A tryptophan sits on one of the helices of the Bifidobacterium N-acetyltransferase GCN5, at a site that mixes hydrophobic and acidic side chains. Nanobody variants were compared against this target, each built on the best design so far, called the template. All structures and effects here came from a prediction model rather than measurement, and real binding may differ.

The target: MNCMTIRIVPIEPKWFEQKAQVQSRTWRELNQGRIPQGIVDAITPEFALALTRKATQNRDQVTLVAVDADQVIGFAELLRTPRPPTDRPGAAELASLYVLESQHHRGAGRMLVEAGQRAIGNNRLALWVMRFNTNAQEFYRHIGFHETGRTQTEDLGPELEMINYGD

The starting nanobody: QVQLVESGGGMVQPGGSLRLSCAASGFTFSDSYMSWVRRAPGKGPEWVSVISFNGSYTSYADSVEGRFTISRDNAKNTLYLQMNSLKPEDTALYYCARLETQFMKVKIYWGQGTQVTVSS

Predicted starting complex, target first:
């Protein structure tokens, strides 16, 4: 019998493989038909598992997973110090936020962001989102982010900066 | 300081073969996905092939599938592209590219390129 209670917990070894599967799946869900197919397919579960293990060695990074009935359905990765070019003193960076497409609209994304802010002790977040990802942009606006007007074009396409502070 | 140095280009007749090499330094080679990208005269870049950390995953553009083989030797920090059954359409400047895939964000570092010319 499925329990519809979502829990947000810190990453730990028992979640590594499931988190890696979600990372590979959500990469494909987002990017299929939008970037070269070889790059879509390159983020395999084995690649994502290696990244997950390496990331847990980084004290500047916090990784949280959303769990429903012992199944990982989403994850967030936050950095206490933003990466260049995100030059935002006093802010942290929301580096990744992904929820399985089949699990959207259950509040998992908001829960991950709020738990992430608590875990890093900083409510001020900056992020970069692909211009083509209008669904994520609308979600971020709904939970209090706004575009700063900063943009960048990287190898996979244009991105917009958004922050949740400094109204 | 990431350095990627391509070699092995040249002139070849249609149906011929070439083997491209890319010597890599300035990073942990085995921690990067690697790619070959080509730029034909007057055209933008075309992704030719991608290879995973240990070579367990490879992918090719449709235009080269079955004719080109990407490989790597992590002990020598070297990327290869074996090109067989070459066509005039393969004429391009071929670049070695490093894909940094941390946090689902891809950054690409480029070499100088090596010219491949396929003509009768």

Residues are numbered sequentially along each chain, not by an antibody scheme.

## Y33R in CDR1

The first change, Y33R, was predicted to be deleterious. It replaced an aromatic ring with a long, positively charged side chain. Neither the starting nanobody nor this variant could be placed reliably on the target, so no contacts explained the result.

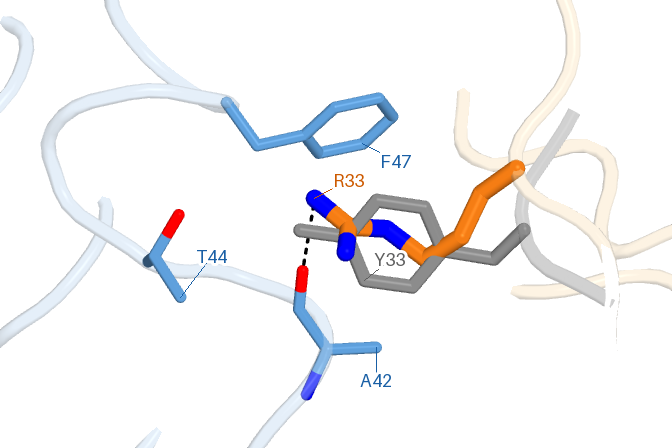
Y33R, with the old side chain in gray, the new one in orange, and target residues Ala42, Thr44 and Phe47 in blue. Dashes in these pictures mark polar contacts in a single prediction; the text counts only contacts that most of the models share.

## T101Y in CDR3

T101Y was predicted to be beneficial and became the template. The nanobody now had a well-defined position, with Tyr101 lying against the target's Trp27, Ile39, Ala42, Ile43 and Phe47 and hydrogen bonding to the Ile39 backbone. These helical residues form a hydrophobic patch, which a small, polar threonine was probably ill suited to cover.

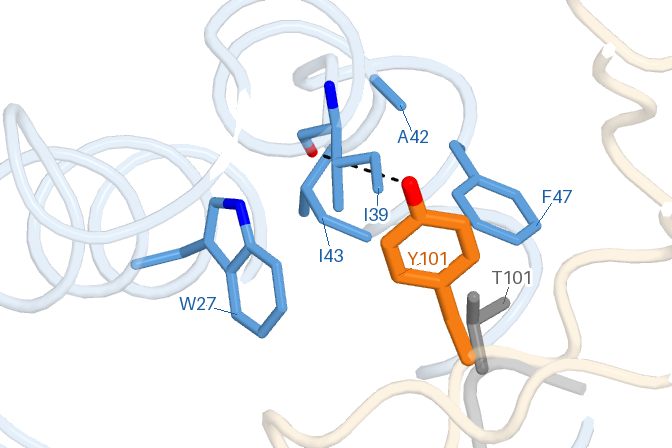
T101Y among target residues Trp27, Ile39, Ala42, Ile43 and Phe47.

## F53D in CDR2

The prediction for F53D was neutral, and the template kept Phe53. Its ring had rested on the target's Phe47, whereas aspartate found no lasting partner. That aromatic contact apparently contributed little in this template.

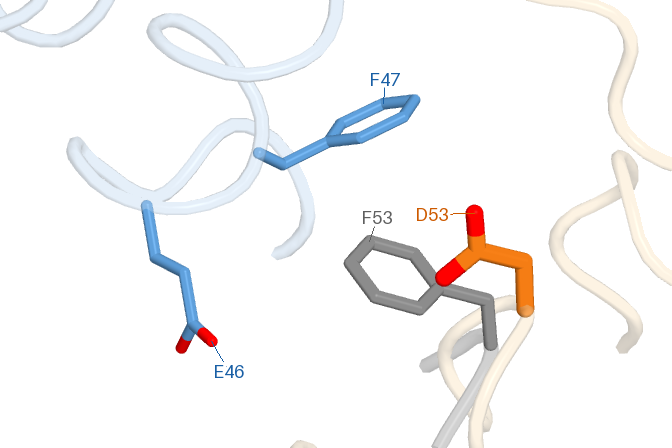
F53D beside the target's Glu46 and Phe47.

## Y57H in CDR2

Y57H also came out as neutral and was not carried forward. Tyr57 had packed against the target's Asp41 and Ala42, while the smaller histidine made no consistent contact, suggesting that this packing was dispensable.

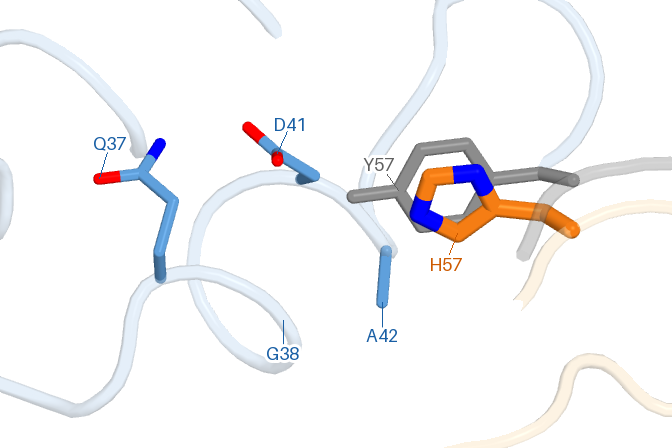
Y57H near target residues Gln37, Gly38, Asp41 and Ala42.

## M104V in CDR3

M104V was predicted to be deleterious. In the template, Met104 reached the target's Gln23, Thr26 and Trp27 on a helix and Phe75 and Tyr98 on the strands. With valine, the nanobody's placement became uncertain. A short, branched side chain may have been unable to span that pocket.

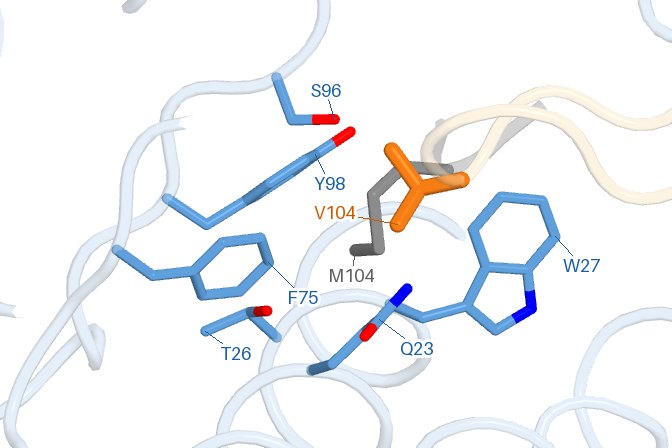
M104V with target residues including Gln23, Thr26, Trp27, Phe75 and Tyr98.

## M104L in CDR3

The model likewise found M104L deleterious, so Met104 stayed. Leucine is hydrophobic and close to methionine in size, yet it too left the complex poorly defined. Together, the two variants suggested that the pocket favored a flexible, unbranched chain.

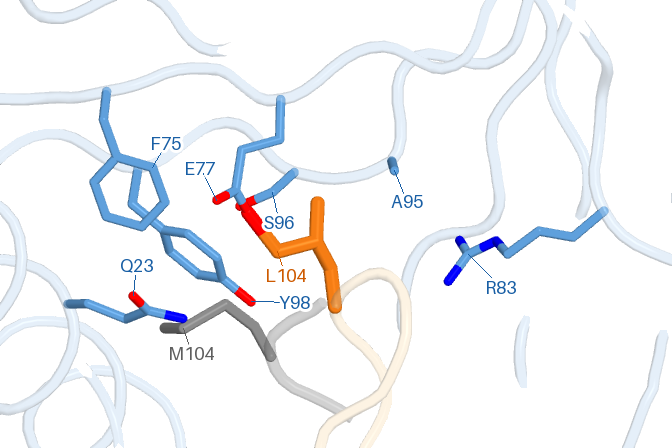
M104L with target residues including Gln23, Phe75, Ser96 and Tyr98.

## Y101L in CDR3

Y101L was neutral in the prediction, and tyrosine was retained. Leucine touched only the target's Ile43 and Phe47 and gave up the hydrogen bond to Ile39. Elsewhere, the binder lost contacts with the target's Ala42 but gained hydrogen bonds to Thr44 and Gln23, which may have compensated for the smaller hydrophobic side chain.

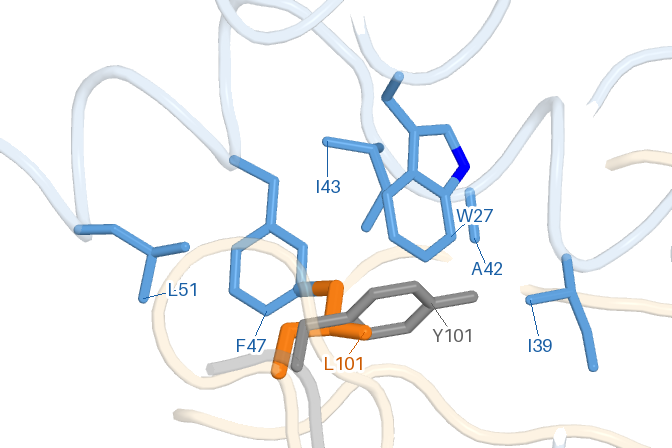
Y101L among target residues including Trp27, Ile39, Ile43 and Phe47.

## N54E in CDR2

N54E had a neutral predicted effect and was set aside. Asn54 had only grazed the target's Glu46, and glutamate held no steady contact. There was little to lose, and the added negative charge carried no evident cost.

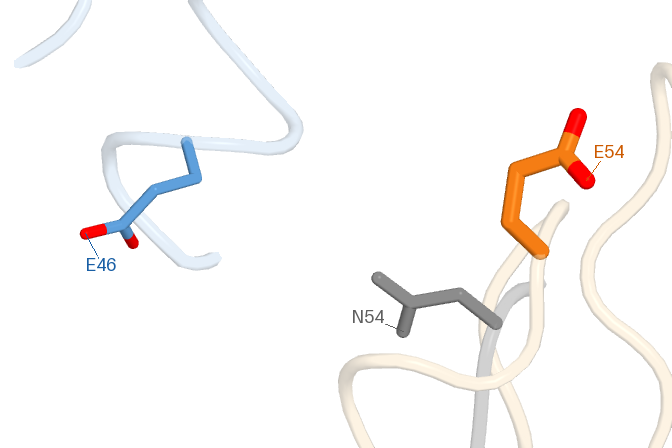
N54E next to the target's Glu46.

## V106L in CDR3

V106L was predicted to be strongly beneficial and gave the next template. Val106 had contacted the target's Trp27 and Leu156, while leucine contacted only Leu156, so local packing did not explain the gain.

The longer side chain may instead have adjusted how the nanobody sat. Its Tyr57 gained a hydrogen bond to the target's Gly38 backbone, its Val50 moved from Gly38 to Ile39, and its Tyr101 exchanged contacts with Ile39 for a hydrogen bond to Gln23.

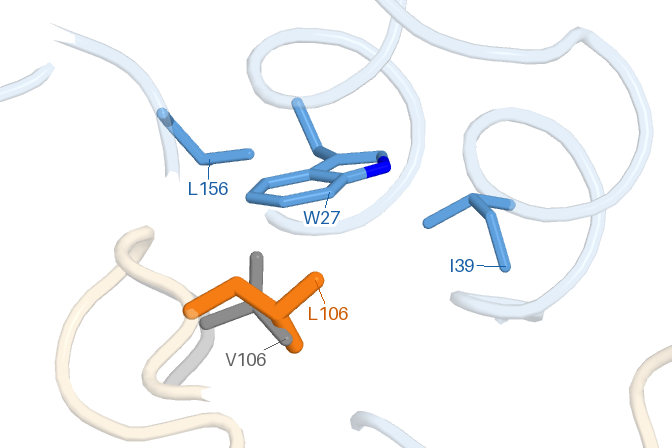
V106L with target residues Trp27, Ile39 and Leu156.

## Y33W in CDR1

For Y33W, the prediction was deleterious, leaving the template unchanged. Tryptophan still packed against the target's Ala42 and Phe47 but lacked tyrosine's hydrogen bond to the Ala42 backbone. The binder's Tyr57 also lost its bond to the target's Gly38, hinting that the bulkier ring disturbed the surrounding fit.

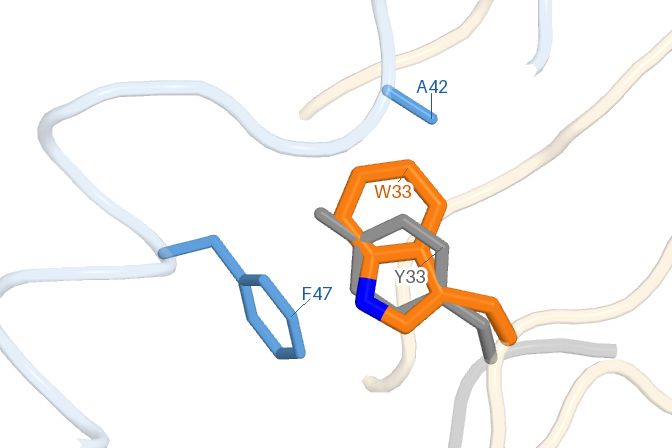
Y33W beside the target's Ala42 and Phe47.

## L106W in CDR3

L106W was predicted to be strongly deleterious, and Leu106 remained. Tryptophan reached beyond the target's Leu156 to Trp27, Ile39, Ala42, Ile43 and Phe47, and the nanobody shifted. Although new contacts formed, the binder lost the salt bridge from its Asp31 to the target's Lys54 and the hydrogen bond from its Tyr33 to Ala42. The large ring probably crowded the patch already used by the binder's Tyr101.

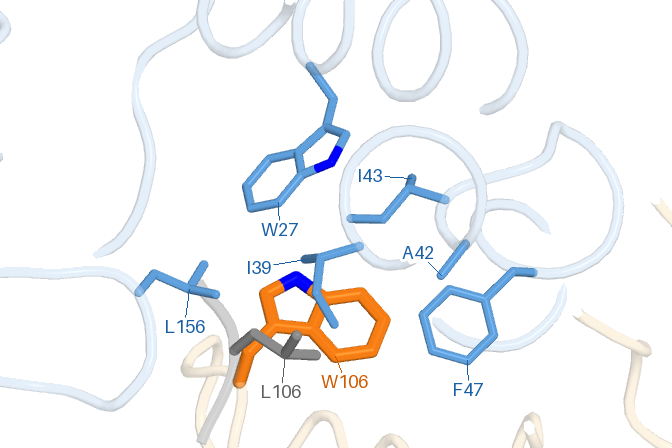
L106W among target residues Trp27, Ile39, Ala42, Ile43, Phe47 and Leu156.

## F103N in CDR3

F103N came out as strongly deleterious and was discarded. Phe103 had nestled against the target's Gln61, Glu77, Leu79, Arg83 and Ala95, with a backbone hydrogen bond to Ser96. Asparagine kept only Arg83, hydrogen bonding to it, and the nanobody moved, again losing its salt bridge to the target's Lys54. A small amide seemingly could not replace a broad ring laid across the strands.

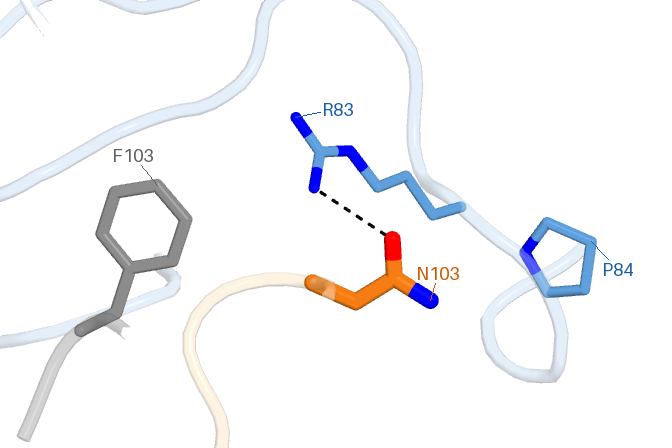
F103N near the target's Arg83 and Pro84, with the old binder laid onto the new pose.

## K107H in CDR3

A beneficial effect was predicted for K107H, which joined the template. Lys107 had merely brushed the target's Asp155, whereas histidine packed against neighboring Glu154 and hydrogen bonded to it. On this acidic stretch, a compact, well-placed polar ring appeared more useful than a mobile positive charge.

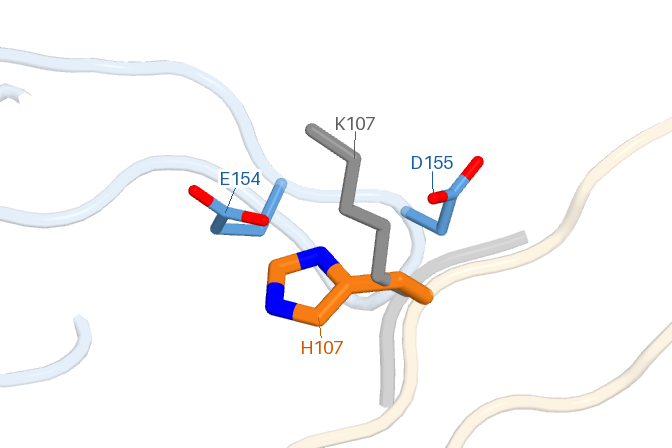
K107H beside target residues Glu154 and Asp155.

## Y33I in CDR1

Y33I was predicted to be beneficial and was kept. Isoleucine preserved the packing against the target's Ala42 and Phe47 without the backbone hydrogen bond. The binder's Phe53 gained contacts with the target's Glu46 and Ala50, and its Val50 moved from Ile39 back to Gly38.

Tryptophan had lost the same bond to Ala42 with the opposite outcome, so that bond alone could not account for both results. A compact hydrophobic residue may have let CDR2 settle more closely against the target.

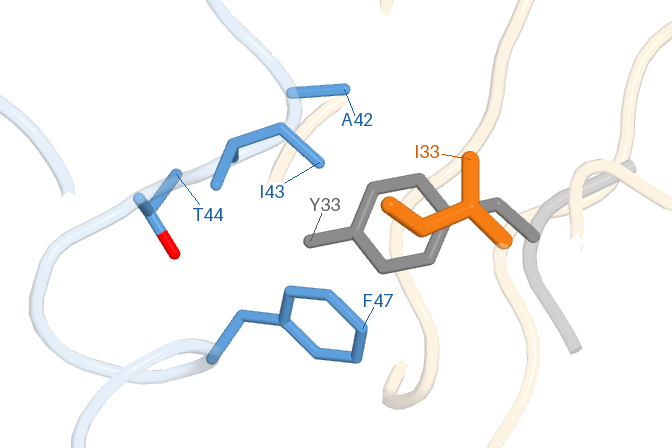
Y33I with target residues Ala42, Ile43, Thr44 and Phe47.

## Q102Y in CDR3

The model rated Q102Y neutral, so glutamine stayed. Tyrosine packed against the target's Arg83, which Gln102 had scarcely reached. However, the binder's Met104 lost contact with the target's Phe75, and its Lys105 lost a hydrogen bond to the Trp128 backbone. The gain and losses may have canceled out.

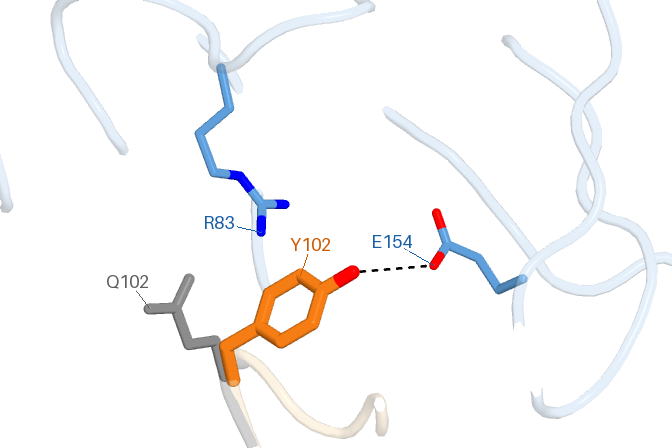
Q102Y near the target's Arg83 and Glu154.

## What the target wanted

The best design combined T101Y, V106L, K107H and Y33I. It ranked far above the start and had a confidently predicted interface.

Its sequence: QVQLVESGGGMVQPGGSLRLSCAASGFTFSDSIMSWVRRAPGKGPEWVSVISFNGSYTSYADSVEGRFTISRDNAKNTLYLQMNSLKPEDTALYYCARLEYQFMKLHIYWGQGTQVTVSS

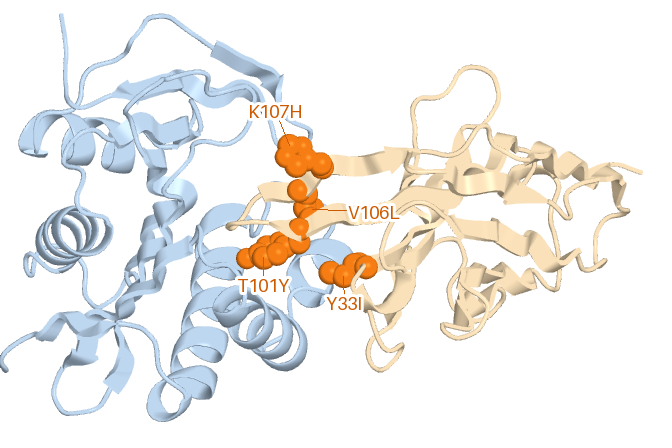
The final complex, with the target in pale blue, the binder in pale orange, and side chains that differ from the start as orange spheres.

The predictions favored an interface carried by hydrophobic residues in CDR3. Tyr101 covered the target's helical patch around Trp27, Ile43 and Phe47, where leucine did about as well in an earlier template. Phe103 supplied a broad ring for the strands, Met104 an unbranched chain for the pocket by the target's Phe75 and Tyr98, and Leu106 a medium-sized side chain against its Leu156.

Around that core, the predictions favored compact, hydrophobic isoleucine at binder position 33 and a hydrogen-bonding histidine at 107. The binder's Asp31 and Lys105 formed salt bridges with the target's Lys54 and Glu159, though neither was varied. Positions 53, 54, 57 and 102 each tolerated the one change tried.

The changes to avoid, by these predictions, were arginine or tryptophan at 33, a small polar residue at 103, branched side chains at 104, and the bulk of tryptophan at 106, even though it touched more of the target.